A proline at the start of a helix is the landmark of this site on a PAS domain-containing protein from Alphaproteobacteria. Beside it lie a second helix, polar loops and several strands, which together form the surface addressed by a 119-residue nanobody. Every structure and binding outcome described here is computed, and none is measured.

Target sequence: MPVPYSKLLRHILLVDVAEGQHKLRVRLMGTRLVNCFDRDLTGQILQNTGSDPLGSVLAGYCRSALQERHPVAFGPMQCHMQDNDVLIHETLALPLSADMMRINMILMGISSQPRSAIGPLAG

Starting nanobody: QVQLQESGGGLVQAGGSLRLSCAASGILLRKNSVAWYRQTPGKQRERIAIIIGRGFMDYVDSVKGRFTISRDDAKNTMYLQMNSLIPEDTAVYYCNLTRVLPRGSDNFWGRGTQVTVSS

Computed backbone of the complex, before any changes:
């Protein structure tokens, strides 16, 4: 069944790429991601180093996509949404170009499912 | 005073497993970003696993599928389960906690624990 656009936006991160790939600005951070990270970085510049571990992780994903110039996948990884729930996340980072020359945006989507939906861990 | 204490390091044969622990006092792990780093002689310390926010977890490629970071909030303790160890995993492993502030951050480090993987 198709998912309404508003529900899809909850799972995406859009990052603008400027200044020869040196400037990464968060254009949109979906509410599911804000809840998972417990941080909203909308409007902020992502930095490789220093003060914000979330910023550095996301910057790393962005730079990998910029370097590869094709879709890059990250995961699987776990995200705890509630005390008794574990979600398995896969992240896809897509470098995008409006002019077919420069990558000017990175779209990231996070797919997640409860660990219980995957079944028991294999021994 | 904030203290981070690593334990669980040691010598293990290739293919084996170890579980590292990092007990924290003076600060809550669940309120902060927590990570494992490792360092080999002559190289920069690298972050290999991290927990952010409500429990978003990320790993460097070299350890994905083999290492699992976790946090027990009731014990205020972080863990690193290391499986399928290879000699290249030999390093000093450090526990890190980052408290993000409106401007900048505080970083707290443990003393490190040696992990040695023999072939």
């Amino acid at each position: 069944m198709p998912v309404p656009y508003s529900k899809l936006l909850r799972h995406i991160l859009l990052v603008d790429v400027a200044e020869g790939q040196h400037k990464l600005r968060v254009r949109l951070m979906g509410t599911r991601l804000v809840n998972c990270f417990d941080r909203d970085l909308t409007g902020q510049i992502l930095q490789n180093t220093g003060s914000d571990p979330l910023g550095s992780v996301l910057a790393g994903y962005c730079r990998s996509a910029l370097q590869e110039r094709h879709p890059v996948a990250f995961g699987p990884m776990q995200c705890h949404m509630q005390d008794n729930d574990v979600l398995i996340h896969e992240t896809l980072a897509l470098p995008l170009s409006a002019d077919m020359m420069r990558i000017n945006m990175i779209l990231m989507g996070i797919s997640s499912q409860p660990r219980s939906a995957i079944g028991p861990l294999a021994g | 005073q904030v203290q981070l204490q690593e334990s669980g390091g040691g010598l293990v044969q290739a293919g084996g497993s170890l579980r590292l622990s990092c007990a924290a006092s003076g600060i809550l792990l669940r309120k902060n970003s927590v990570a494992w780093y490792r360092q080999t002689p002559g190289k920069q310390r690298e972050r290999i696993a991290i927990i952010i926010g409500r429990g978003f977890m990320d790993y460097v490629d070299s350890v994905k599928g083999r290492f699992t970071i976790s946090r027990d909030d009731a014990k205020n303790t972080m863990y690193l389960q290391m499986n399928s160890l290879i000699p290249e995993d030999t390093a000093v492993y450090y526990c890190n906690l980052t408290r993000v502030l409106p401007r900048g951050s505080d970083n707290f480090w443990g003393r490190g624990t040696q992990v040695t993987v023999s072939s």

Numbering is sequential along each chain, with no antibody scheme applied. Initially, binder S33 in CDR1 and T98 in CDR3 rest against that proline, target P53. In CDR2, I52 touches target L54 and V57, R54 hydrogen-bonds to target N35 and C36, F56 lies against target F37 and M77, and D58 hydrogen-bonds to target Y61. All mutations are in the binder, and each step is compared with the current lead, the best design up to that point.

The first step evaluates S33P, and the predicted effect on binding is favorable. Proline keeps the serine's contact with target P53, while binder I52 and M57 lose contacts with target V57 and Q78. A nonpolar ring may suit the target's proline better than a hydroxyl does, or it may stiffen CDR1. The mutation is carried forward.

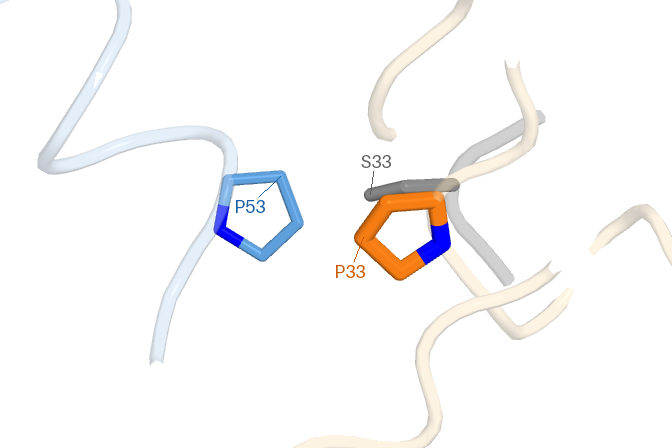
S33P beside target P53, with the old side chain in gray, the new one in orange and target residues in blue. Each close-up shows one of several predicted models, with close polar atoms joined by dashes; the discussion ignores those that don't recur across predictions.

Applied to the current lead, D58H+R103D is predicted to favor binding. Histidine reproduces the aspartate's contacts with target V57 and Y61, hydrogen bond included, and position 103 in CDR3 has no steady partner before or after. The pose shifts, however: binder I51 reaches target C79, I52 reaches F37, and M57 takes over M77 from binder F56. This repacking may explain the gain, though neither mutation can be credited alone. Both are retained.

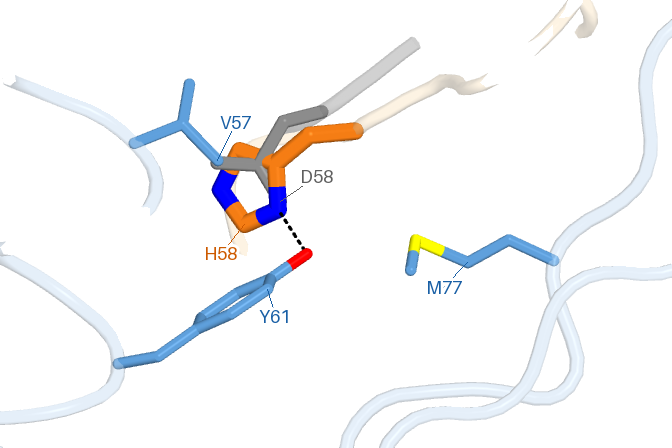
D58H with target V57, Y61 and M77.

R54K+M57A+H58D+P102K seems to enhance predicted affinity. Lysine at 54 keeps the backbone hydrogen bonds to target N35 and C36 and the salt bridge to D38 that arginine makes in the shifted pose, but packs less. Alanine at 57 touches only target C79, where methionine also reached M77, Q78, L87 and H89. The restored D58 still bonds to target Y61, and position 102 remains without a steady partner. The contacts do not explain the improvement, but this variant becomes the current lead.

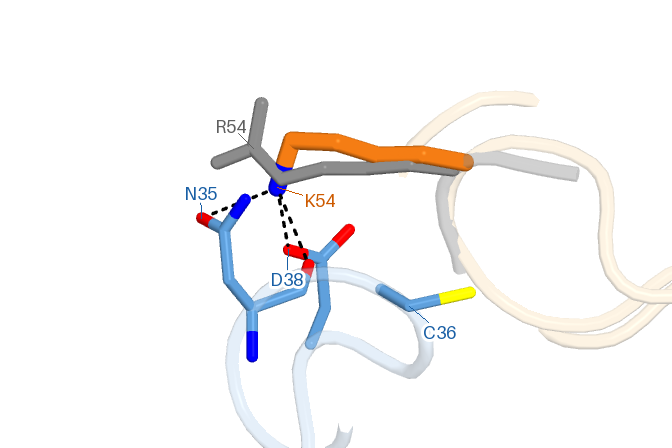
R54K with target N35, C36 and D38.

The model estimates that F56S greatly diminishes binding. In the current lead, this CDR2 phenylalanine nestles against target F37, H89 and I110; with serine, no reliable complex is predicted. A small polar side chain presumably cannot fill this largely nonpolar recess.

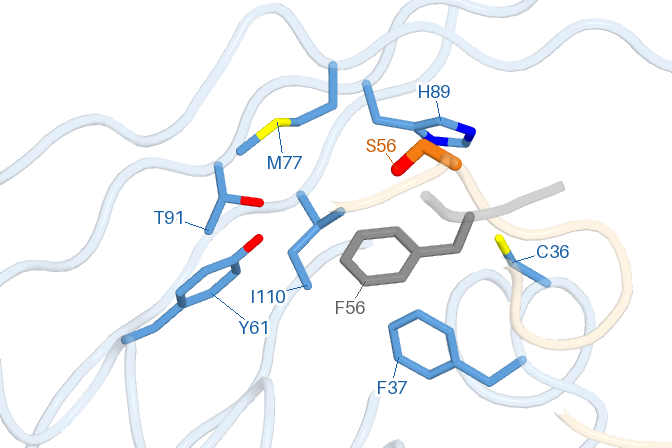
F56S, overlaid on the earlier pose, with target F37, H89 and I110.

For P33E, the computed verdict is unfavorable. Glutamate still touches target P53 and adds a salt bridge to R39 and a hydrogen bond to the L54 backbone, but it also approaches the negatively charged target D52. Binder V100 meanwhile moves from D52 to R39. Repulsion and the cost of burying a charge plausibly outweigh the new bonds, and proline stays.

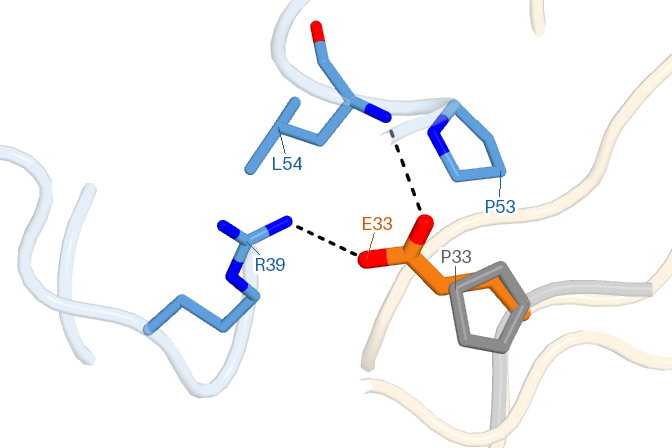
P33E with target R39, P53 and L54.

P33R+I51L+A57G+V100M strongly disfavors modelled binding. The mutations alter the side chains that meet target P53 (position 33), C79 (51 and 57) and D52 (100). The variant has no dependable pose, so the damage cannot be assigned among them.

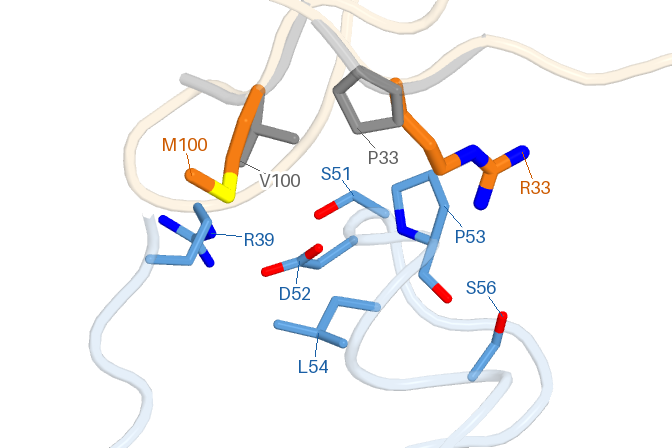
P33R and V100M, overlaid on the earlier pose, with target R39, D52 and P53.

P33G+A57Y appears to reduce predicted affinity sharply, and the model cannot place the nanobody with confidence. Glycine removes the ring that lay on target P53, while tyrosine introduces a bulky one beside target C79. Lost packing, crowding or both could be responsible.

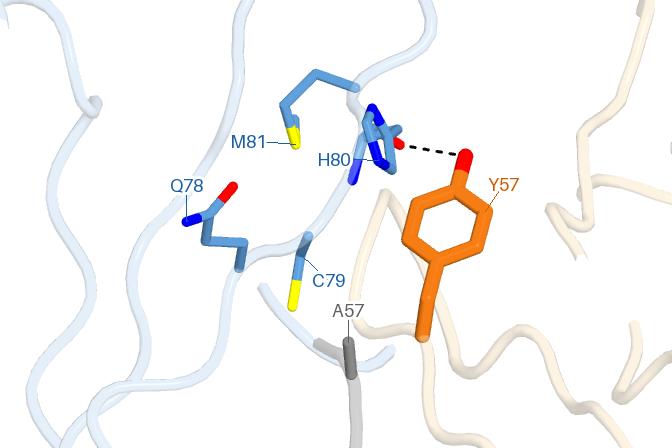
A57Y with target Q78, C79, H80 and M81.

By the model's estimate, I52Y+G55Y+F56S+G104T weakens binding severely, leaving no credible pose. Binder I52 had packed against target F37 and L54, G55 had grazed C79, M81 and H89, and G104 had brushed S51. Because F56S alone has a similar effect, this step says little about the other three mutations.

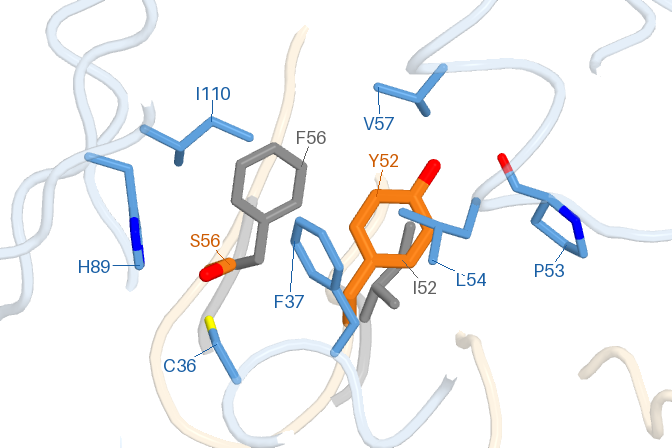
I52Y and F56S, overlaid on the earlier pose, with target F37, L54, H89 and I110.

The next step evaluates A57K+D58E, and the prediction is highly unfavorable, with no well-defined complex. Lysine brings a long, charged side chain to the contact with target C79. Glutamate preserves the aspartate's charge, but its extra carbon may misplace the hydrogen bond to target Y61. The two effects cannot be separated.

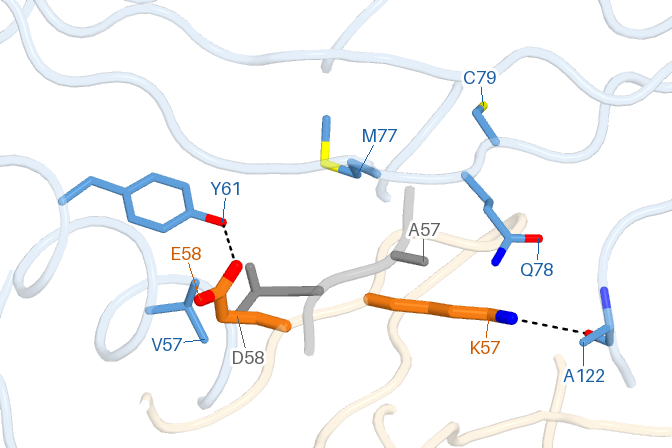
A57K and D58E with target V57, Y61 and C79.

In the current lead, F56I+V100N is expected to disfavor binding heavily, and its placement is uncertain. Isoleucine is hydrophobic but lacks the flat ring that met target F37, H89 and I110, while asparagine makes the contact with target D52 polar. The result is consistent with a need for shape as well as hydrophobicity at 56, although V100N may contribute.

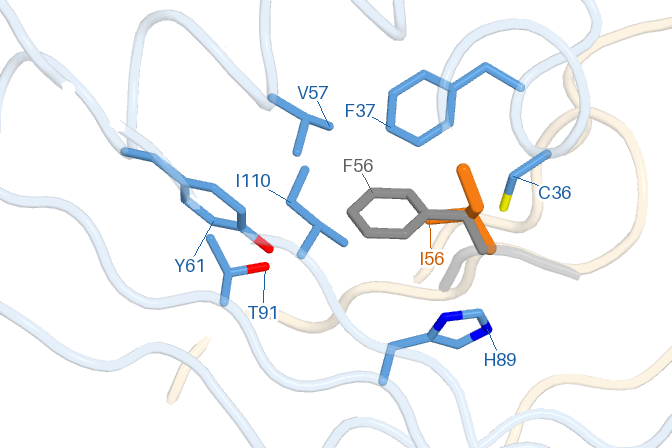
F56I, overlaid on the earlier pose, with target F37, H89 and I110.

I51V+G55R+A57F+S105R seems to lower computed affinity drastically, again without a trustworthy pose. Three mutations reshape the CDR2 surface facing target C79, two of them by adding bulk. The fourth replaces a CDR3 serine that hydrogen-bonds to the backbone of target S51. Crowding is a plausible cause, but no single mutation is isolated.

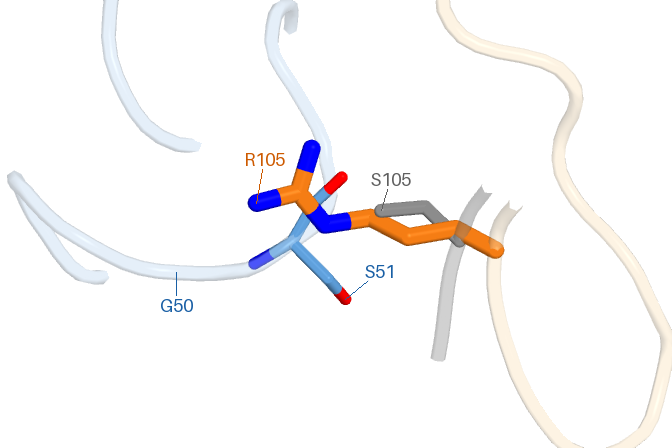
S105R, overlaid on the earlier pose, with target G50 and S51.

The model estimates a large loss of binding for G53P+V100A and finds no convincing arrangement. Binder G53 lies just within reach of target C36, F37 and D38, and proline there could distort the backbone that positions binder K54. Alanine at 100 also shortens the side chain that touched target D52.

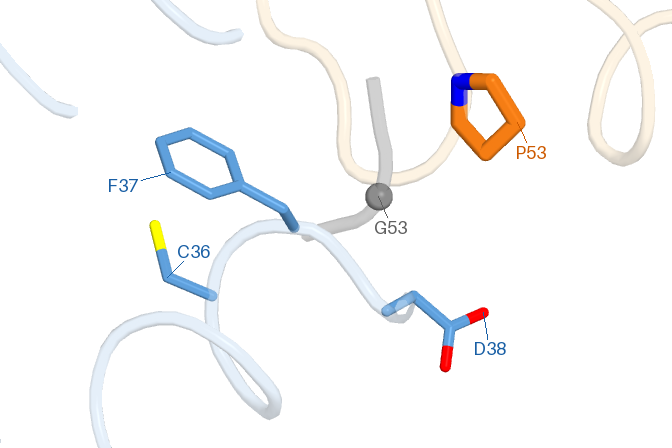
Binder mutation G53P with target C36, F37 and D38.

V100Q is evaluated alone, and the predicted effect is about neutral. Glutamine leans on target R39 instead of D52, and binder Y59 loses its contact with target M77. This CDR3 position apparently tolerates a longer, polar side chain, but the current lead keeps valine.

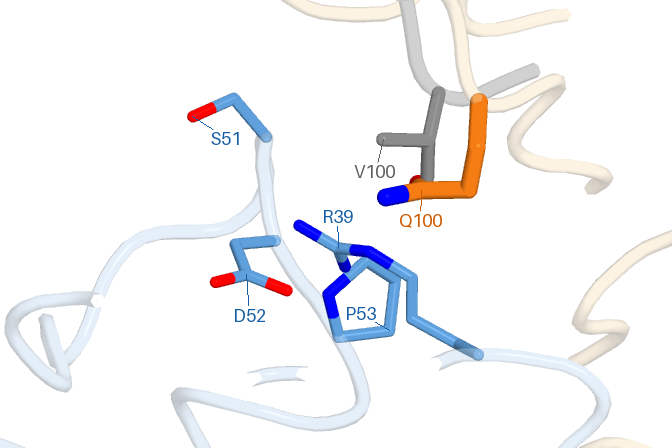
V100Q with target R39 and D52.

Applied to the current lead, G53R strongly disfavors predicted binding, and no reliable pose remains. Arginine might seem a natural partner for the nearby target D38, yet glycine's light contact with target C36, F37 and D38 may reflect a tight space. As with proline, the position seems to need either the smallness or the backbone freedom of glycine.

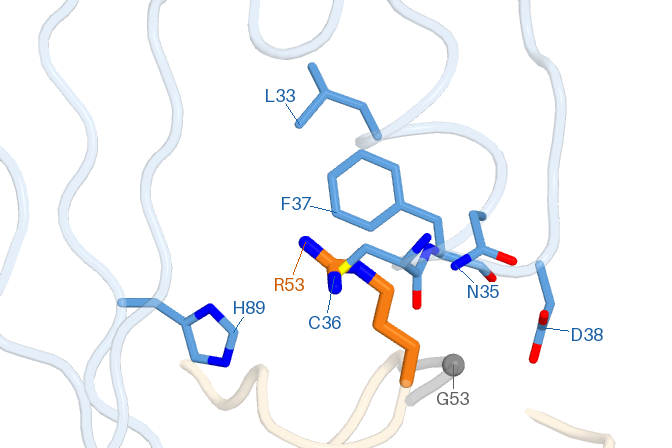
G53R, overlaid on the earlier pose, with target C36, F37 and D38.

K54R+A57E seems to diminish modelled affinity greatly. Arginine keeps the backbone bond to target C36 but loses the N35 hydrogen bond and the D38 salt bridge. Glutamate leaves target C79 to pack and form a backbone bond with Q78, while binder I51 loses C79 and binder Y59 loses M77 and Q78. Since arginine made the salt bridge in an earlier lead, suspicion falls on glutamate or on the combination.

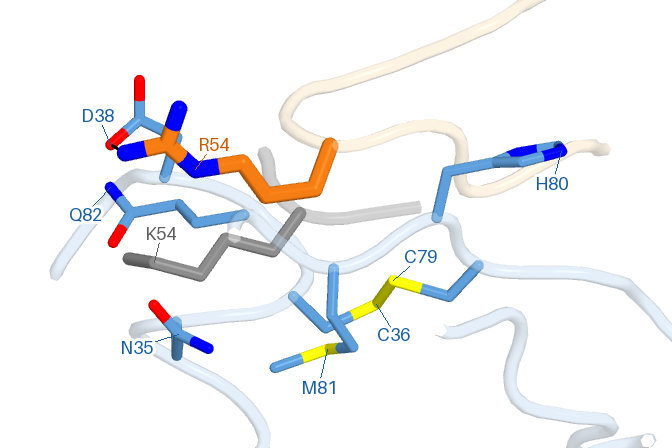
K54R with target N35, C36 and D38.

The best design overall is therefore the product of the third step, S33P+R54K+M57A+P102K+R103D relative to the start. It is predicted to bind far better than the starting nanobody, through a confidently modelled interface.

Final nanobody: QVQLQESGGGLVQAGGSLRLSCAASGILLRKNPVAWYRQTPGKQRERIAIIIGKGFADYVDSVKGRFTISRDDAKNTMYLQMNSLIPEDTAVYYCNLTRVLKDGSDNFWGRGTQVTVSS

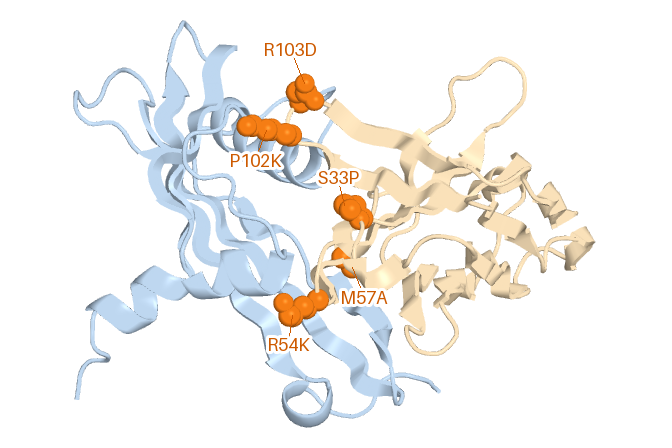
The final complex, with the target in pale blue, the binder in pale orange and side chains that differ from the start as orange spheres.

The predictions favor an interface centered on CDR2. Single mutations give the clearest support to phenylalanine at binder 56, against target F37, H89 and I110, to glycine at binder 53, and to proline at binder 33, against target P53. Less directly, they favor a positive side chain at 54 for target D38, a hydrogen-bonding aspartate or histidine at 58 for target Y61, and nonpolar residues at 51, 52 and 57 for target C79, F37 and L54. The backbone of binder I69 and R71 also pairs with target H80, although no step tests this, and position 100 accepts valine or glutamine. The models argue against shrinking F56 to a polar residue, replacing G53 with arginine, or placing an acid at 33 near target D52, even when it brings new bonds.